# Editing a minibinder against 6-carboxy-5,6,7,8-tetrahydropterin synthase

The target was 6-carboxy-5,6,7,8-tetrahydropterin synthase: MAKYALGVNTDFTAKHYLAGGDFGPEGEPHAHDYRVEVVLEGDRLDEHGFLVDIVRVKAELGELVDRYRDNMLNDLPEFAGTSTGCEIFSRVVAEALRERLGLAGISRLRVKIWESAEAWAETRLDISPE

The starting binder was: NVEMYLKRGFKMKGKEKEELLRRWEDNKEAIIKRLKEEAGLDFSDDDFEVSVEKEGDNYVLIVEAKKKISQ

Predicted complex (target, then binder):
């Protein structure tokens, strides 16, 4: 287990439909009240005692959420060719945060997305230096 | 070196523990098929962890599946 963890979360509404299969009503456009929970873990703090700059984490997550909020996920290029299911969504967000934040000094990133109060998907990146 | 894992989870509430477990067993194959279509992953029975917790006067069935994704 890492010594330190930082978590942020936010809520937003977005629209999608499940593509590429027979999904019944979920294959028709509909909305979810999503909750995104992001946890970063690591063993090192900087000279100020921070695992990571939380202001920057919040800002980058906020920019991603602004991209998704009230939009049709299927129309965004990062979802092209995918089902747009919650599993895919959690992966897209995890990869985007990794790219935007660089994650130096971080050993684990977890992105959990609730599509309702009852159902969620999580992508976890385990980052090992050696 | 980055390893990627996917988890999928669901909760179901009900008044009877045995009914919730029966619902899971009756629907397990359909759920596995759905996950393959949604995520492109071949889950099997062994990938699932199932538990039941009491919450007030209800029970909550919790189902989780986890799979490593190649990077």
């Amino acid at each position: 287990m890492a010594k330190y963890a930082l978590g942020v979360n936010t809520d937003f509404t977005a629209k999608h439909y499940l593509a590429g299969g027979d999904f019944g009503p979920e294959g028709e456009p509909h909305a979810h009240d999503y909750r995104v929970e992001v946890v970063l873990e690591g063993d090192r703090l900087d000279e100020h005692g921070f695992l990571v700059d939380i202001v920057r984490v919040k800002a980058e997550l906020g920019e991603l959420v602004d991209r998704y909020r009230d939009n049709m996920l299927n129309d965004l290029p990062e979802f092209a060719g995918t089902s747009t299911g919650c599993e895919i969504f959690s992966r897209v967000v995890a990869e985007a945060l990794r790219e935007r934040l660089g994650l130096a000094g971080i050993s684990r990133l977890r992105v959990k997305i609730w599509e309702s109060a009852e159902a969620w998907a999580e992508t976890r990146l385990d980052i090992s230096p050696e | 070196n980055v390893e990627m894992y996917l988890k999928r989870g669901f909760k179901m509430k009900g008044k009877e523990k045995e009914e919730l477990l029966r619902r899971w067993e009756d629907n397990k194959e359909a759920i596995i098929k759905r996950l393959k279509e949604e995520a492109g992953l071949d889950f099997s029975d062994d990938d699932f962890e199932v538990s039941v917790e009491k919450e007030g006067d209800n029970y909550v069935l919790i189902v989780e599946a986890k799979k490593k994704i190649s990077q």

All structures and binding outcomes here were predicted by computer rather than measured.

1. With E3M, F10Y and E64D, the complex was predicted to be far less stable than with the parent sequence, here the starting binder. On the binder's first strand, Met3 kept the backbone hydrogen bond to target Asp126, while the ring at position 10 moved from target Ala119 to Glu118. Binder Glu37 and Glu38 lost contact with target Phe23, which may have contributed.

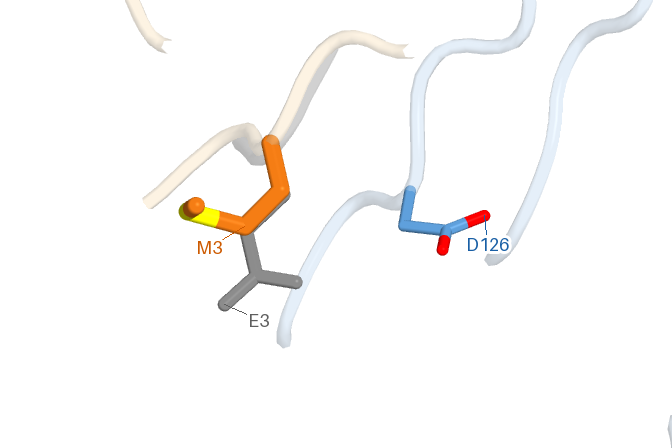
E3M beside target Asp126, with the old side chain gray, the new one orange and the target blue. In every panel, a dashed line is a polar contact in that particular model; the text counts only contacts that most of the models share.

2. V2M, R8N and E64D rendered the binder far less sticky in the prediction, with no reliable placement on the target. First-strand Arg8 had formed salt bridges with target Glu87 and Glu115, which a neutral asparagine cannot do.

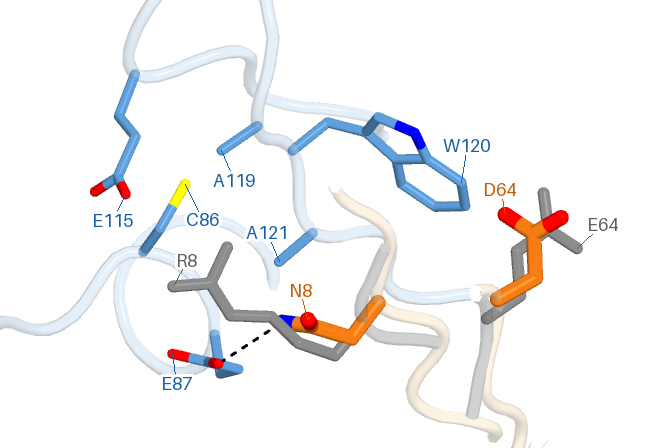
R8N and E64D with target Glu87, Glu115 and Trp120.

3. Carrying Y5W, K7G and R8K, the modelled complex appeared far less stable, and its arrangement was uncertain. Lysine preserved the charge at binder position 8, but it offers fewer hydrogen bonds than arginine, and the neighboring glycine may have loosened the strand.

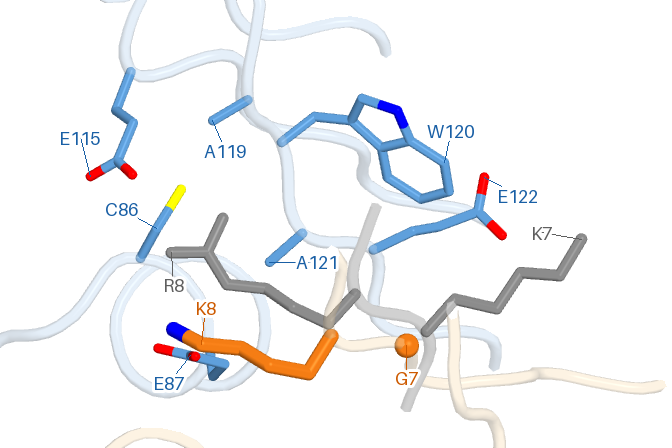
R8K and K7G laid onto the earlier pose, near target Glu87, Glu115, Trp120 and Glu122.

4. Once the binder acquired L6Q, F10M and E38L, predicted stability fell sharply, leaving no dependable binding geometry. The parent sequence had rested strand residues Leu6 and Phe10 against target Glu87 and Ala119 respectively, and loop residue Glu38 against target Leu18, Phe23 and Glu87.

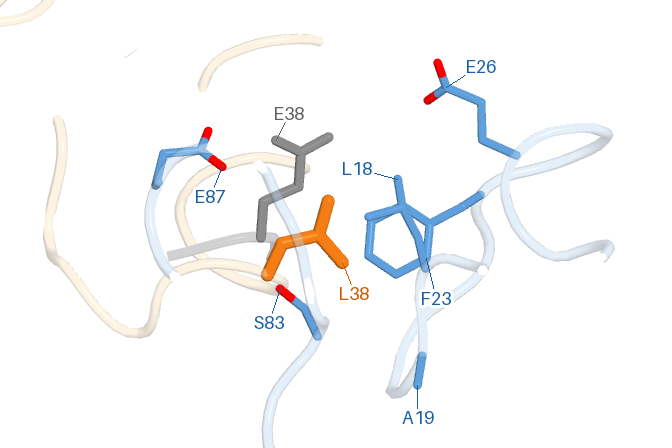
E38L laid onto the earlier pose, near target Leu18, Phe23 and Glu87.

5. R8M, E37Q and E64W made the modelled binder much less sticky. Its Gln37 and Trp64 still met target Phe23 and Trp120, respectively. Met8, however, touched only target Ala121, so the missing salt bridges were the likeliest cause.

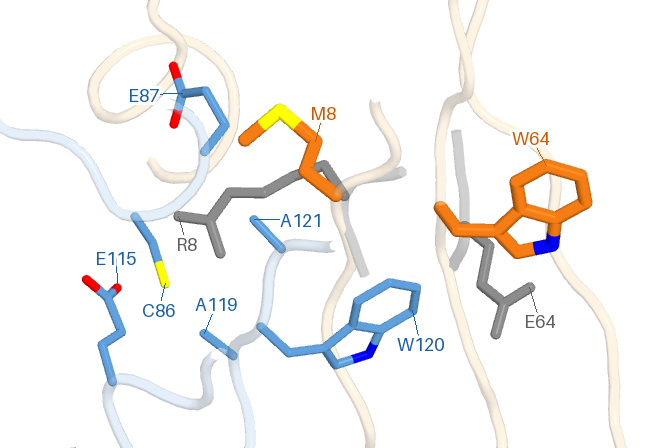
R8M and E64W with target Glu87, Glu115, Trp120 and Ala121.

6. Bearing L6D, R8A and E37R, the computed complex looked far less stable and could not be placed with confidence. The strand edits added a negative charge and removed a positive one beside target Glu87, plausibly turning attraction into repulsion.

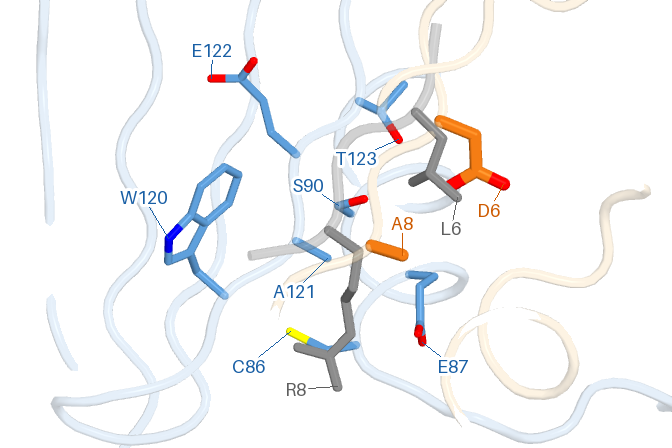
R8A and L6D laid onto the earlier pose, near target Glu87 and Ala121.

7. Given R8M, E38Q and E64K, the complex was expected to be far less stable. Binder Met8 again lacked the salt bridges, Gln38 only grazed the target, and Lys64, on the third strand, lost the contact with target Trp120.

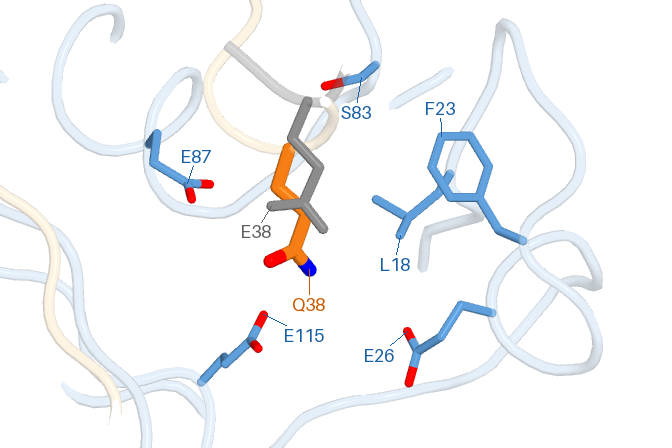
E38Q with target Phe23, Ser83, Glu87 and Glu115.

8. E3R, L6W and E64D left the binder far less sticky in the model, even with its Arg8 intact. Tryptophan may have been too bulky where Leu6 had met target Glu87, but this mutant gave no trustworthy structure to check.

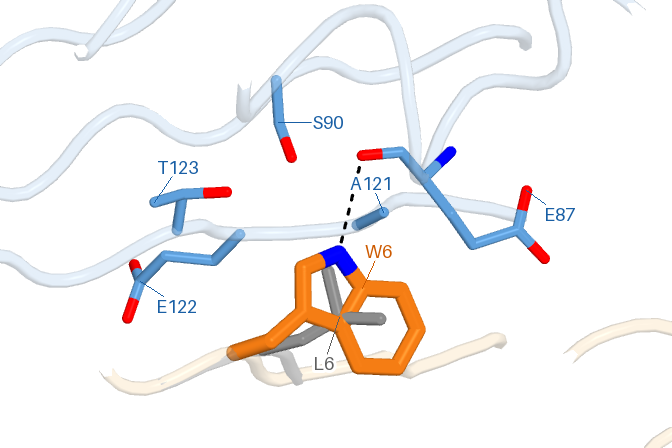
L6W with target Glu87, Ser90 and Thr123.

9. Carrying F10Y, R34E and A39V, the predicted complex appeared less stable. On the binder's helix, Arg34 had lain against target Phe23 and paired with Glu26; Glu34 did neither and sat near the like-charged target Glu87. That may have outweighed the added contacts of Tyr10 with target Glu118 and Val39 with target Ile88.

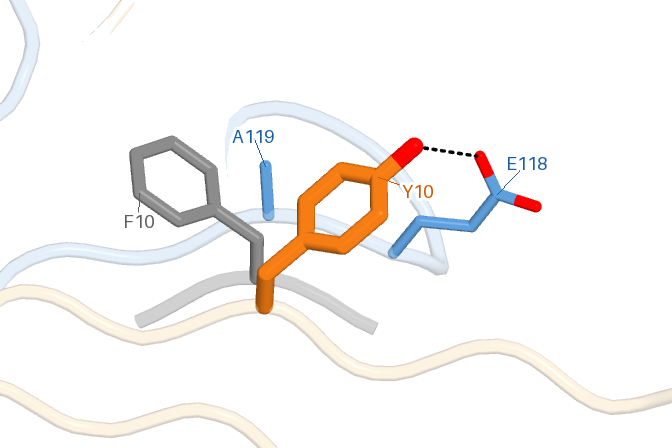
F10Y with target Glu118 and Ala119.

10. With F10E, E38K and A39Q, computed stability dropped. Binder Glu10 only brushed target Glu118 and Ala119, and Lys38 retained only target Phe23. Gln39 reached target Ile88, apparently too little to compensate, and binder Arg8 lost its hydrogen bond to the backbone of target Trp120.

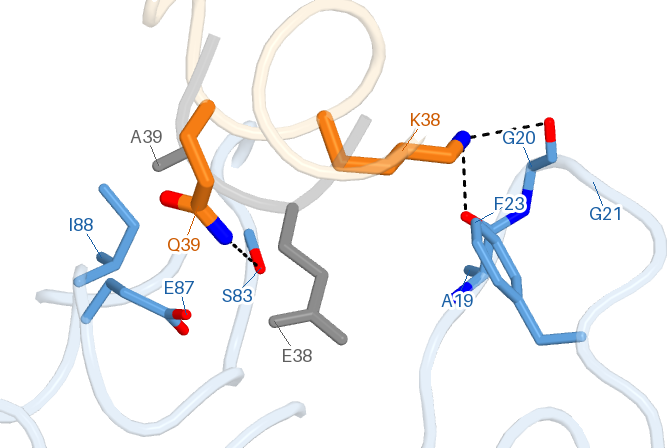
E38K and A39Q with target Phe23, Glu87 and Ile88.

11. E3D, R34Y and E37A rendered the binder about as sticky as before in the prediction. Asp3 kept the backbone bond to target Asp126. The helix gave up its salt bridge to target Glu26 and most contact with Phe23, but Tyr34 hydrogen-bonded to target Glu115, perhaps an even trade.

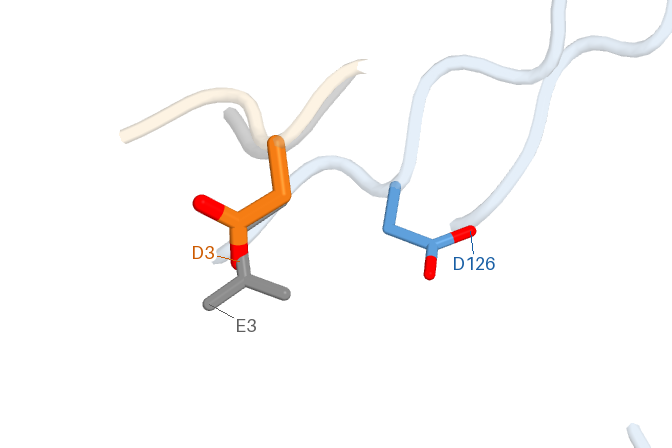
E3D beside target Asp126.

12. Bearing M4E, K7E and R34Q, the modelled complex appeared less stable. Binder Met4 had nestled among target Arg91, Glu95, Thr123 and Leu125. Glu4 gained a salt bridge to that arginine but sat near Glu95, while binder Glu7 faced target Glu122 and Gln34 lost the bridge to target Glu26. The balance of charges was probably unfavorable.

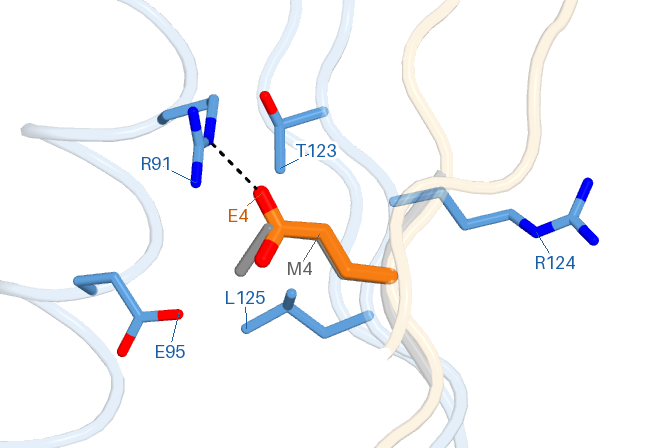
M4E with target Arg91, Glu95, Thr123 and Leu125.

13. Once the binder acquired K7I, A39P and K66E, the complex was predicted to be more stable. Ile7, a branched residue suited to strands, lay against target Glu122 as well as Trp120. On the third strand, Glu66 replaced a like-charge encounter with target Arg124 with a salt bridge. Pro39 made no lasting contact, although binder Leu41 now met target Glu87 and binder Arg23 paired with target Glu118. No edit could take sole credit, and all three entered the parent sequence.

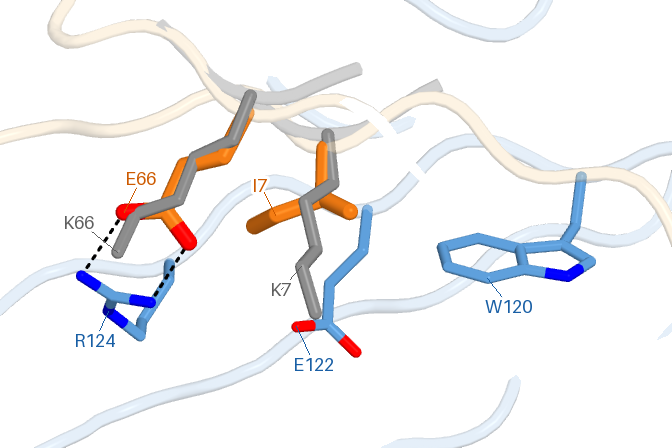
K7I and K66E with target Trp120, Glu122 and Arg124.

14. N1Q, I7R and L35N made the modelled binder less sticky than the new parent sequence. Arg7 formed a salt bridge with target Glu122 but approached target Arg110, and helix residue Asn35 hydrogen-bonded to target Glu87. Lost packing, including binder Lys11 on target Trp114, may have outweighed these polar gains.

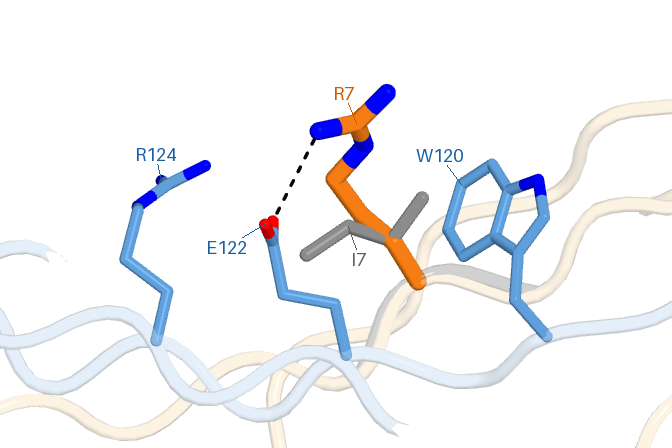
I7R with target Trp120, Glu122 and Arg124.

15. Carrying N1S, E3D and R34Y, the computed complex appeared about as stable as with the parent sequence. Ser1 and Asp3 preserved the backbone bonds to target Ser128 and Asp126. Tyr34 exchanged salt bridges with target Glu26 and Glu115 for a hydrogen bond and packing at Glu115, again suggesting that this arginine was replaceable.

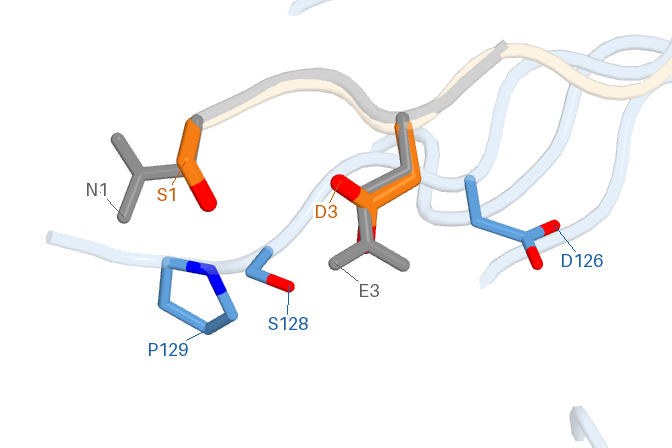
N1S and E3D with target Asp126, Ser128 and Pro129.

16. Given K11R, E37H and E38Q, the complex was expected to be about as stable as before, and the parent sequence stayed. Arg11 reproduced lysine's contacts with target Trp114 and Glu118. His37 added packing against target Glu26, while Gln38 shed both a like-charge contact with target Glu87 and a hydrogen bond to Ser83, effects that may have cancelled.

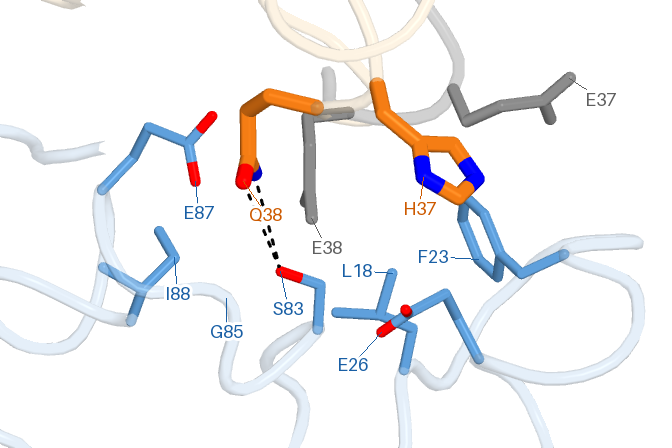
E38Q and E37H near target Phe23, Glu26, Ser83 and Glu87, with the old binder laid onto the new pose.

17. N1S, F10Y and V50P rendered the binder stickier in the prediction, and this mutant became the parent sequence. Ser1 added a backbone hydrogen bond to target Glu130, and Tyr10 covered target Glu118 as well as Ala119. Pro50 had no steady contact with the target but may have stiffened its loop. N1S and F10Y had each appeared in mutants that brought no gain, so the source of the improvement remained unclear.

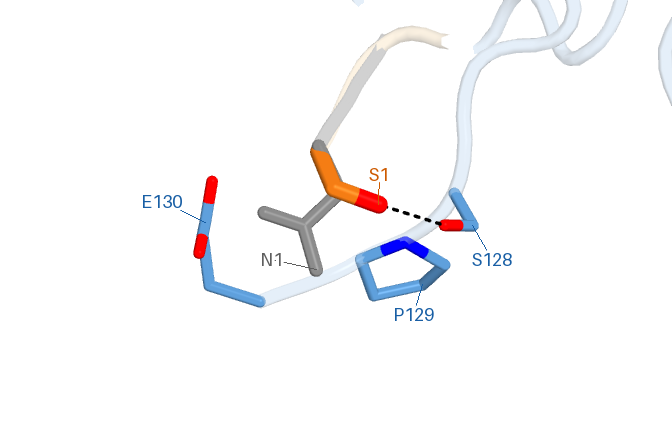
N1S with target Ser128, Pro129 and Glu130.

18. Bearing M4G, E38D and P39A, the modelled complex appeared far less stable. Glycine removed the side chain that had spanned target Arg91, Glu95, Thr123 and Leu125. In the binder's loop, the shorter Asp38 lost target Ser83 and Ile88 while sitting near acidic Glu87 and Glu115, and Ala39 lost target Phe23. Both sites probably mattered.

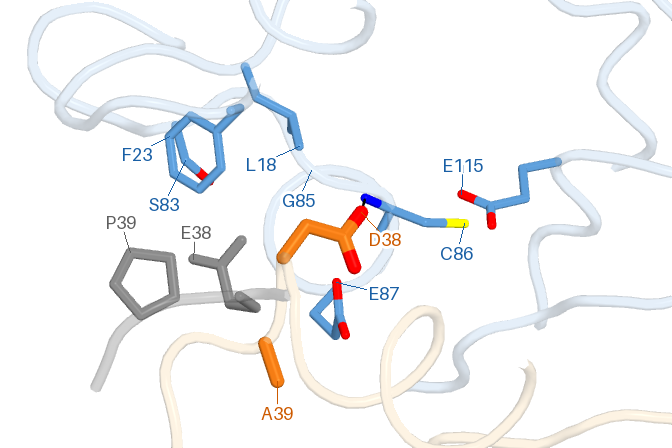
E38D and P39A with target Phe23, Ser83, Glu87 and Glu115.

Mutant 17 was the best design, carrying N1S, K7I, F10Y, A39P, V50P and K66E. It was predicted to bind far better than the start, with a confidently modelled interface.

Its sequence was: SVEMYLIRGYKMKGKEKEELLRRWEDNKEAIIKRLKEEPGLDFSDDDFEPSVEKEGDNYVLIVEAEKKISQ

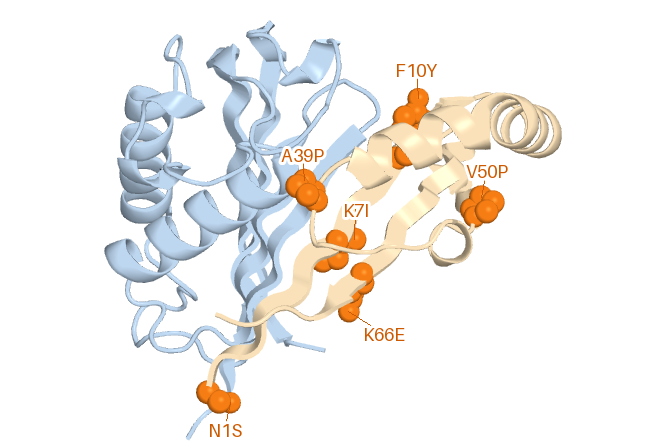
The final complex, with the target pale blue, the binder pale orange and side chains that differ from the start as orange spheres.

The predictions favored a binder whose first strand, positions 1 to 11, paired backbone to backbone with the target from Ser128 to Glu118. Along it, they favored arginine at 8 for target Glu87 and Glu115, methionine at 4 for the patch around target Leu125, leucine at 6 beside target Glu87, isoleucine at 7 against target Trp120, and an aromatic ring at 10. On the third strand, the preferred design had Glu64 against target Trp120 and Glu66 opposite target Arg124. Binder positions 34 and 37 tolerated some variety.

The predictions disfavored mutants that replaced binder Arg8, Leu6 or Glu64, put glycine at 4 or 7, or introduced acids at 4, 6, 7, 10 or 34, all near target glutamates. Because edits always came in groups, each single-position preference remained an inference.